Side-chain changes in a minibinder against a sigma-70 region 2 protein

The target was an RNA polymerase sigma-70 region 2 domain-containing protein from Dictyobacter arantiisoli, and the sequence used may be a single domain of it. The site lay along its helices, where hydrophobic side chains were bordered by polar and charged ones. All structures and binding effects described here were computed, not measured.

Target sequence: MAEEQRGERCGGITTDGKVQLCHYLANDDQVRQLLAVIGSYVSHSGLASTRHEVDDITSAIVSATIVRAFDIVETKYQGQGIHPWLLRIAHGMRNEMQARKQ

Starting minibinder, 93 residues: SKMAAALSLGESVLEAIVDAIEEGGGSPEEIIDAFSSPNGKEVFRQIVLSQLKAIEEDEDDEEEEEELIELAEIAAHLILQIYIYFVRRRAAQ

The predicted pose of the binder on its target:
Amino acid sequence: MAEEQRGERCGGITTDGKVQLCHYLANDDQVRQLLAVIGSYVSHSGLASTRHEVDDITSAIVSATIVRAFDIVETKYQGQGIHPWLLRIAHGMRNEMQARKQ
Amino acid sequence: SKMAAALSLGESVLEAIVDAIEEGGGSPEEIIDAFSSPNGKEVFRQIVLSQLKAIEEDEDDEEEEEELIELAEIAAHLILQIYIYFVRRRAAQ
């Protein structure tokens, strides 16, 4: 088994960031925690009128956050910690959704 | 993007499986139990990967194939966790 580079020591931050993102998303407990935090965020935001709407919006924000994270992790991730970094992206997704809400 | 495609495929595949099990009289808990096992997760991941490969042009480039494998794994895992989370949350009401 070949050891992959650890990004904080050897390679570009870009490689380490993608590895950290993939590691985060492969962990059941971390994904569940992300969902819980974003769900609470949606509940307090005024975006949703019903519980079903909270669930739908939470799922949409999480999916959009992950798409964006993969698009930019190699160029924008600076080692802040994956969890807080994803929440920052999710905050941006919420703002975008508020601008589009009927 | 390839991640957006992988997530869309994962959602569609899971929806079809859920529909089939419910038509057979299965419950959300039975679906969760099946996909809580390593075998169930692996089968779902392989279906997502197969469909993602069918959509994306597949080259003899190990980097591209490795990317699709990684995307399918992440998408399959994420879609399952979203489903499980909301099923369990609604059951607790």

Two binder helices met the site. From helix 1, Met3, Ala4 and Leu7 covered the target's Ser63, Val67 and Phe70. Helix 4 ran from Ile74, beside the target's Cys22 and Leu25, to Arg89 and Arg90, which both formed salt bridges with the target's Asp55. Each mutant was made from the best design so far, called the reference, and compared with it. All changes were in the binder.

1. The first mutant was M3R/E70K. Met3 had rested on the target's Val67 and Phe70, while Glu70 had no regular partner. The predicted grip on the target loosened greatly, and no reliable complex emerged. A charge on a hydrophobic patch was a plausible cause, although the charge reversal at binder position 70 may have contributed.

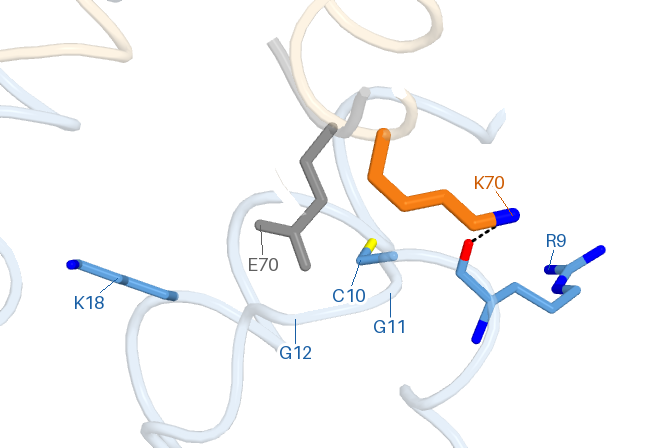
E70K near the target's Arg9, Cys10 and Lys18, with the old side chain in gray, the new one in orange and target residues in blue. These views use one predicted model apiece and draw its polar contacts as dashes; the discussion ignores those that don't recur across predictions.

2. I74Y/L78I replaced Ile74, which touched the target's Cys22, Leu25 and Phe70, and Leu78, which touched its Ile66. The prediction was a large reduction in binding, with no dependable placement of the binder. Tyrosine may have been too bulky for the space isoleucine occupied, but this pair could not separate the two changes.

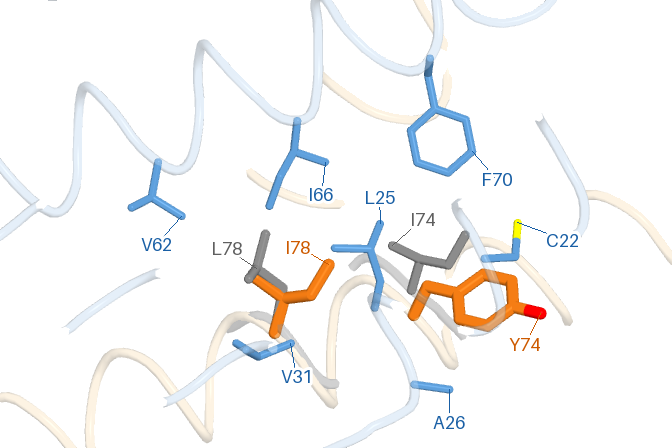
I74Y/L78I among the target's Cys22, Leu25, Ile66 and Phe70.

3. L78I/Q81R again altered the leucine beside the target's Ile66, along with Gln81, which grazed the target's Asp28, Val31 and Leu35. This mutant was predicted to bind about as strongly as the reference and was not kept. Ile78 reached the target's Leu25, Val31 and Ile66, and Arg81 lay against its Asp28 and Val31. The apparent tolerance of isoleucine pointed to I74Y as the likelier problem in mutant 2.

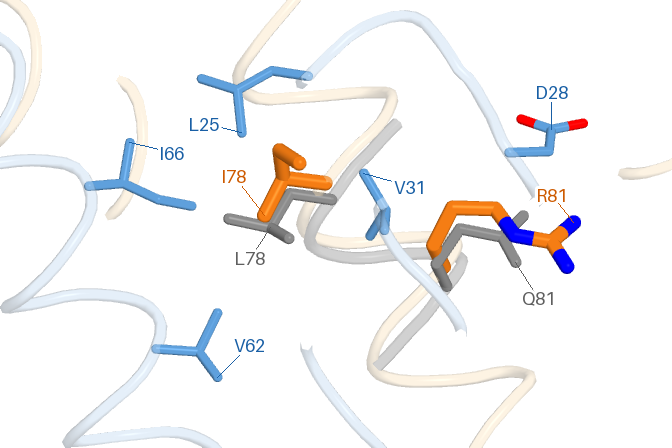
L78I/Q81R with the target's Leu25, Asp28, Val31 and Ile66.

4. Y85L/Q93M changed Tyr85, which lay across the target's Arg32, Leu35 and Ala36, and the terminal Gln93, which brushed its Arg51. The pair strongly disfavored predicted binding and left the binder's position uncertain. Leucine may have lacked the reach of tyrosine, though its effect was not isolated.

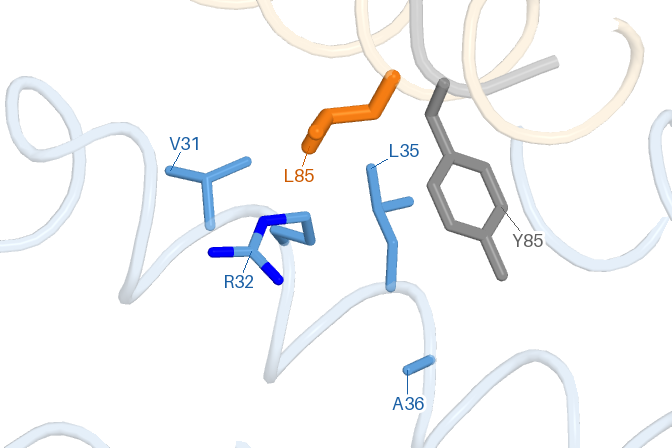
Y85L beside the target's Arg32, Leu35 and Ala36.

5. E66K/I79Y altered two helix 4 residues, neither in steady contact with the target. The modelled grip tightened greatly, and this mutant became the reference. Lys66 still had no lasting partner, Tyr79 lightly touched the target's Ser59 and Ser63, and the binder's Leu78 gained contact with the target's Val62. Tyrosine may have suited this polar edge, and lysine may have eased repulsion in a very acidic stretch of the binder. The modest new contacts did not explain so large a gain.

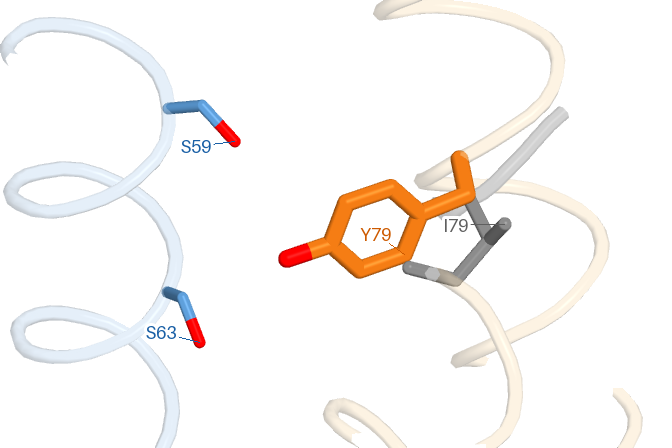
I79Y near the target's Ser59 and Ser63.

6. F86D/R90M replaced Phe86, which in the new reference lay against the target's Asp55 and Ser59, and Arg90, which now only skimmed its Arg51. The calculation indicated sharply reduced binding and gave no trustworthy arrangement of the two proteins. Adding a negative charge and removing a positive one near the target's Asp55 was probably unfavorable.

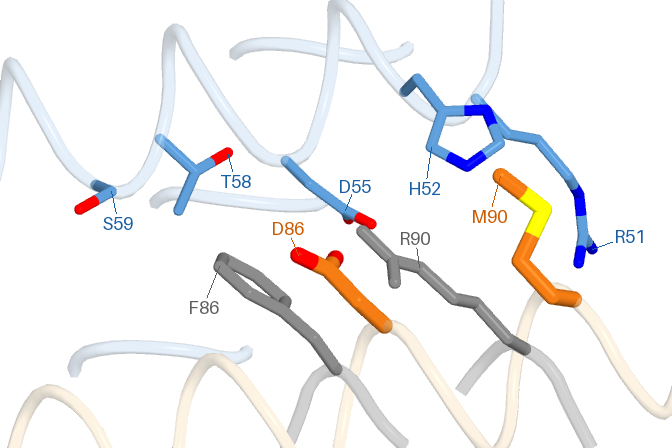
F86D/R90M laid onto the earlier design's pose, near the target's Arg51, Asp55 and Ser59.

7. M3Y/R90K changed Met3, then touching the target's Ile66 and Phe70, and Arg90, at the fringe of its Arg51. This mutant was predicted to bind more weakly than the reference. Tyr3 kept the target's Phe70 and hydrogen-bonded to its Lys18 but lost Ile66, while Lys90 made no steady contact. The binder's Tyr79 gained a hydrogen bond to the target's Ser63, and Leu78 parted from the target's Val62. The new polar contacts apparently did not repay the lost hydrophobic ones.

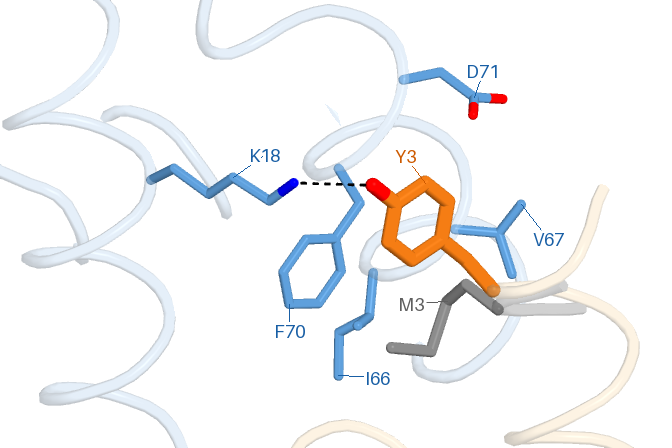
M3Y with the target's Lys18, Ile66 and Phe70.

8. E67L/F86R replaced Glu67, which had no consistent target contact, and Phe86, beside the target's Asp55 and Ser59. Its predicted influence on binding was roughly neutral, so the reference stood. Leu67 remained unengaged, while Arg86 lay against the target's Asp55 and formed a salt bridge with its Asp56. On this acidic surface, a charge pair may have compensated for the missing ring.

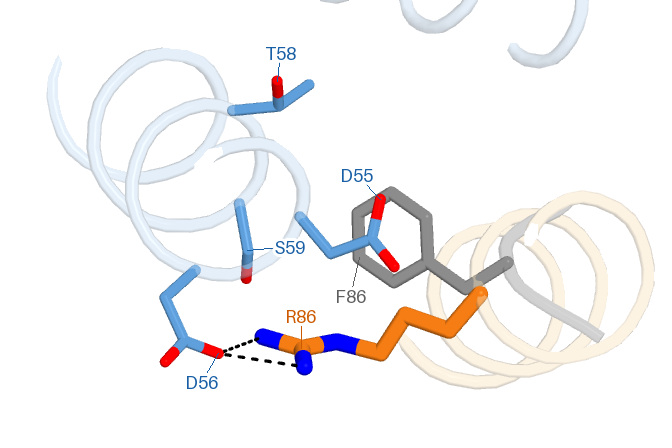
F86R beside the target's Asp55, Asp56 and Ser59.

9. A4V/F86Y enlarged Ala4, which sat on the target's Val67, and added a hydroxyl to Phe86, next to its Asp55 and Ser59. The computed grip loosened greatly. Both new residues kept those contacts, and Tyr86 hydrogen-bonded to the backbone of Asp55. The binder's Glu70 and Tyr79 also gained contacts, with the target's Cys10 and Ser63 respectively. However, Met3 and Leu7 both lost the target's Ile66, and Leu7 lost its Ser63, suggesting that helix 1 was less well seated.

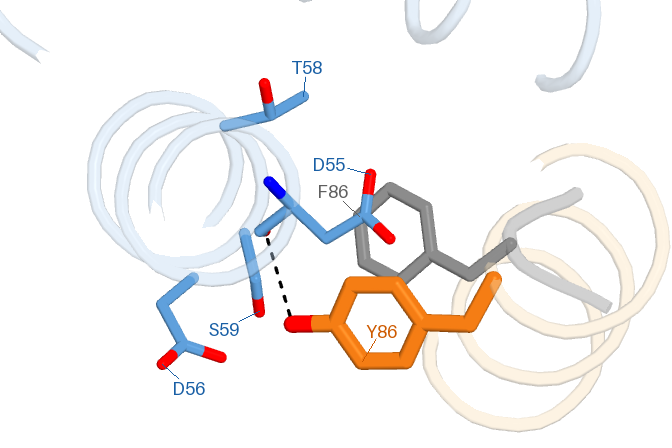
F86Y with the target's Asp55, Thr58 and Ser59.

10. L7K/H77I changed Leu7, which covered the target's Ser63 and Ile66, and His77, which touched the target's Ala26 and hydrogen-bonded to its Asp28 and Leu25 backbone. Binding was predicted to fall steeply, with no well-defined complex. Either change could have been responsible, since lysine brought charge to a hydrophobic contact and the isoleucine side chain could form no hydrogen bonds.

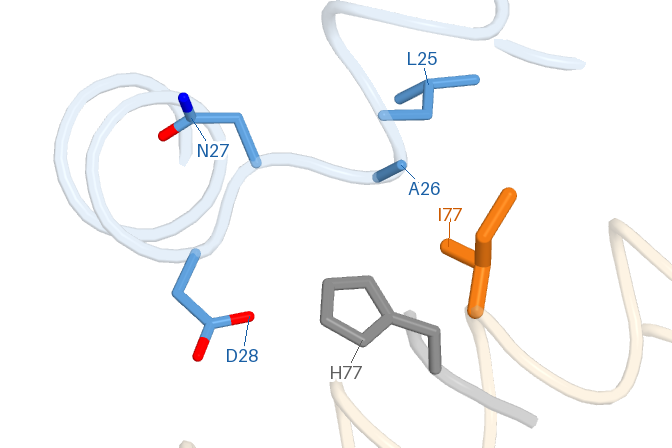
H77I superimposed on the earlier design's pose, beside the target's Leu25, Ala26 and Asp28.

11. I74L/R90Y replaced Ile74, in contact with the target's Leu25 and Phe70, and Arg90, which grazed its Arg51. This mutant was expected to bind far more weakly than the reference. Leu74 kept both partners, Tyr90 met the target's Arg51 and hydrogen-bonded to its Asp55, and Tyr79 bonded to its Ser63. Meanwhile Met3 lost the target's Ile66 and Leu7 lost its Ser63, so poorer helix 1 packing may again have outweighed the additions.

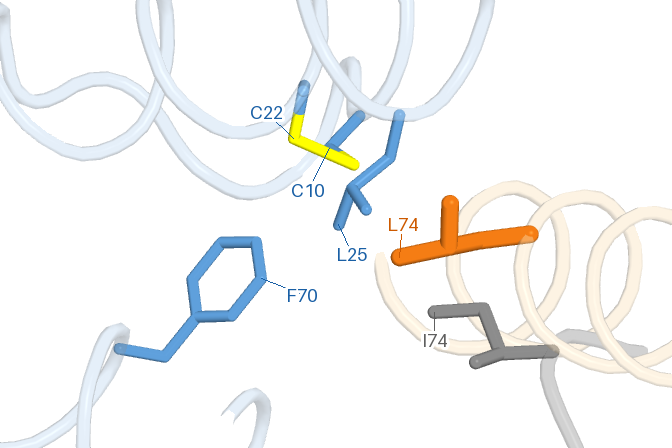
I74L among the target's Cys22, Leu25 and Phe70.

12. E11Q/R90F altered two peripheral residues, Glu11 by the target's Ser59 and Arg90 by its Arg51. The pair heavily disfavored modelled binding. Gln11 stayed marginal and Phe90 settled against Arg51, while the binder's Glu70 reached the target's Cys10 and Tyr79 hydrogen-bonded to its Ser63. These contacts did not account for the loss.

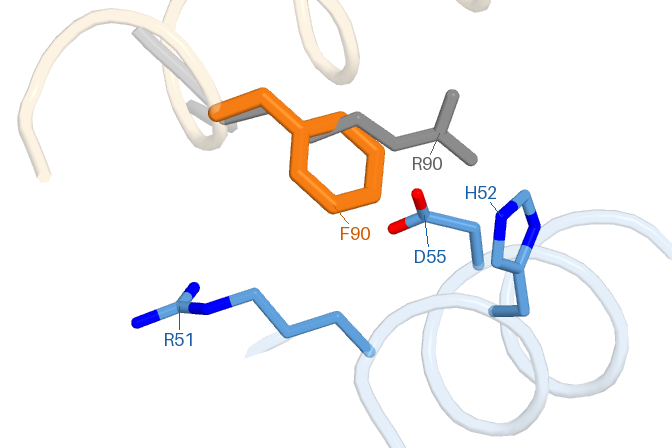
R90F near the target's Arg51, His52 and Asp55.

13. M3N/F86Y changed Met3, on the target's Ile66 and Phe70, and Phe86, on its Asp55 and Ser59. The predicted grip slackened severely, and the binder could not be placed reliably. Short, polar asparagine was probably a poor match for the hydrophobic patch, but F86Y had also been present in mutant 9 and remained suspect.

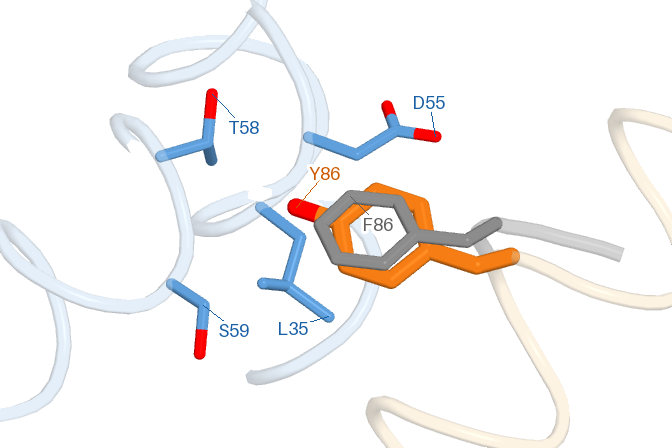
F86Y near the target's Leu35, Asp55 and Ser59.

14. S1H/M3F replaced Ser1, which brushed the target's Val67, and Met3, which lay on its Ile66 and Phe70. The prediction was much reduced binding, without a credible bound structure. Together with the other substitutions for Met3, this suggested that its flexible shape mattered as well as its hydrophobicity, although none was tested alone.

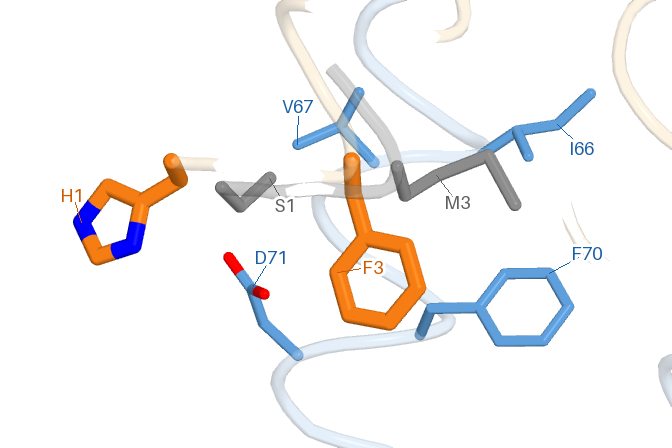
S1H/M3F laid onto the earlier design's pose, with the target's Ile66, Val67 and Phe70.

15. H77N/L78V shortened two neighbors. His77 had touched the target's Ala26 and hydrogen-bonded to its Asp28 and Leu25 backbone, and Leu78 had contacted its Val62 and Ile66. This mutant was predicted to bind more strongly than the reference and took its place. Asn77 retained the backbone bond and Ala26 but released Asp28, Val78 kept only Ile66, and the binder's Ile74 regained the target's Cys22. The smaller side chains may have let helix 4 settle better, though neither could be credited separately.

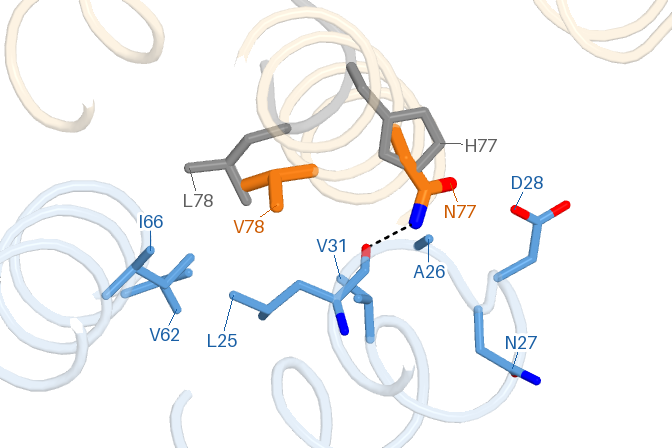
H77N/L78V with the target's Leu25, Ala26, Asp28, Val62 and Ile66.

16. E67L/Y85R changed the unengaged Glu67 and Tyr85, which now rested on the target's Leu35. The computed influence on binding was about neutral, and the changes were not carried forward. Arg85 preserved the Leu35 contact and Leu67 grazed the target's Lys18, while the binder's Ile82 and Arg89 added packing against the target's Ser59 and Asp55 respectively. The long arginine chain may have supplied reach that leucine lacked in mutant 4.

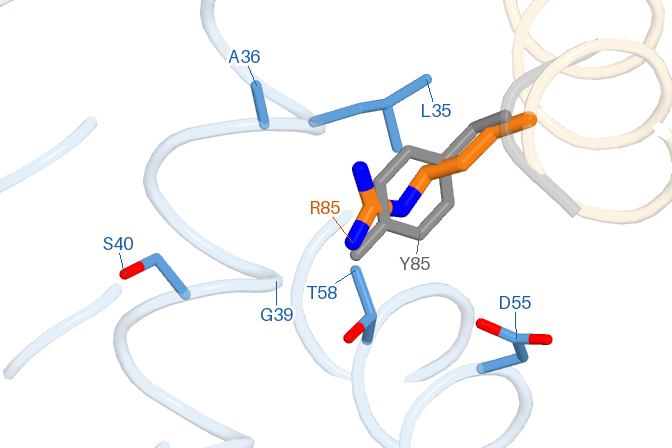
Y85R beside the target's Leu35, Ala36 and Gly39.

17. A4W/R89N replaced Ala4, on the target's Val67, and Arg89, which touched the target's Val54 and formed a salt bridge with its Asp55, close to its like-charged Arg51. The modelled grip loosened. Trp4 still contacted Val67, but Asn89 merely skimmed Arg51. Losing the salt bridge probably cost more than any relief from repulsion, although the bulky tryptophan may have shared responsibility.

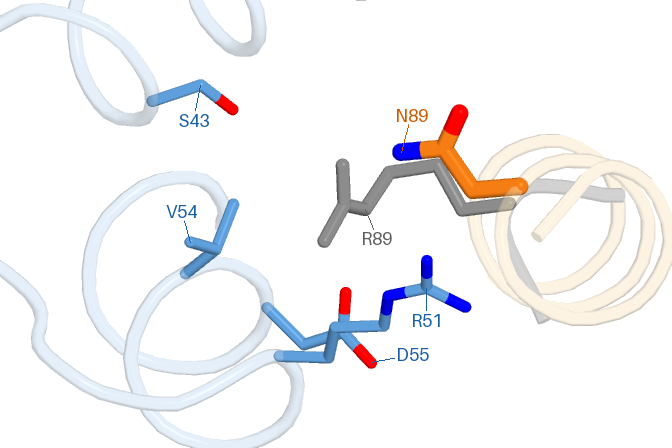
R89N near the target's Arg51, Val54 and Asp55.

18. E67T/V78S changed Glu67, still without a regular partner, and Val78, which lay against the target's Ile66. The calculation indicated a large reduction in binding. Thr67 made no steady contact, and Ser78 only brushed the target's Val31 and Ile66. Because two earlier mutants had tolerated the loss of Glu67, the likelier cause was a small polar side chain facing a hydrophobic surface.

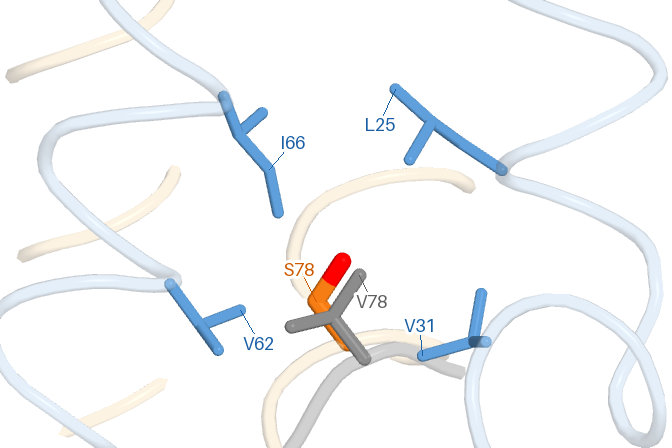
V78S among the target's Leu25, Val31, Val62 and Ile66.

The best design was mutant 15, which carried E66K/H77N/L78V/I79Y relative to the start. It was predicted to bind far better than the starting design, and its interface was modelled with confidence.

Final sequence: SKMAAALSLGESVLEAIVDAIEEGGGSPEEIIDAFSSPNGKEVFRQIVLSQLKAIEEDEDDEEEEKELIELAEIAANVYLQIYIYFVRRRAAQ

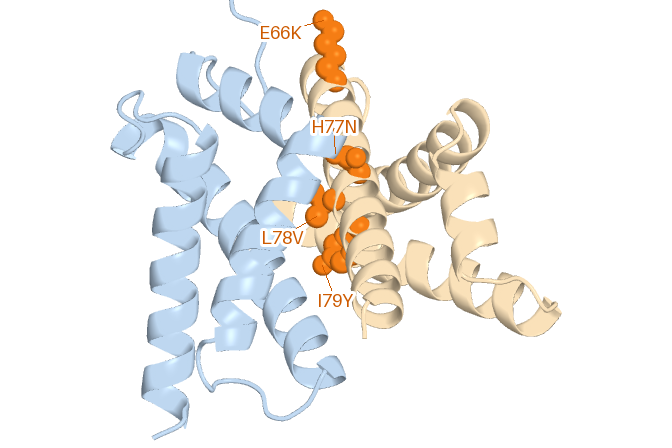
The whole final complex, with the target in pale blue, the binder in pale orange and the side chains that differ from the start as orange spheres.

The predictions favored a hydrophobic center, with the binder's Met3, Ala4, Leu7, Ile74 and Val78 covering the target's Cys22, Leu25, Ile66, Val67 and Phe70. Binder position 78 accommodated leucine, isoleucine or valine, whereas every mutant that altered one of the other four fared worse. Nearby, position 77 appeared to suit a side chain able to hydrogen-bond to the target's Leu25 backbone. The largest gain came from Lys66 and Tyr79 together, outside the main contacts.

Farther along, the favored design engaged the target's Asp28 with Lys41 and Gln81, and covered its Leu35 with Ile82 and Tyr85, for which a long arginine could substitute. Near the target's Asp55, the predictions favored phenylalanine or arginine at binder position 86 and arginine at 89 and 90, although contacts did not explain the preference at 90. They argued against charged or small polar residues in the hydrophobic center, aspartate or tyrosine at 86, and hydrogen bonds gained at the expense of helix 1 packing. Since every mutant carried two changes, these single-position preferences remained inferences.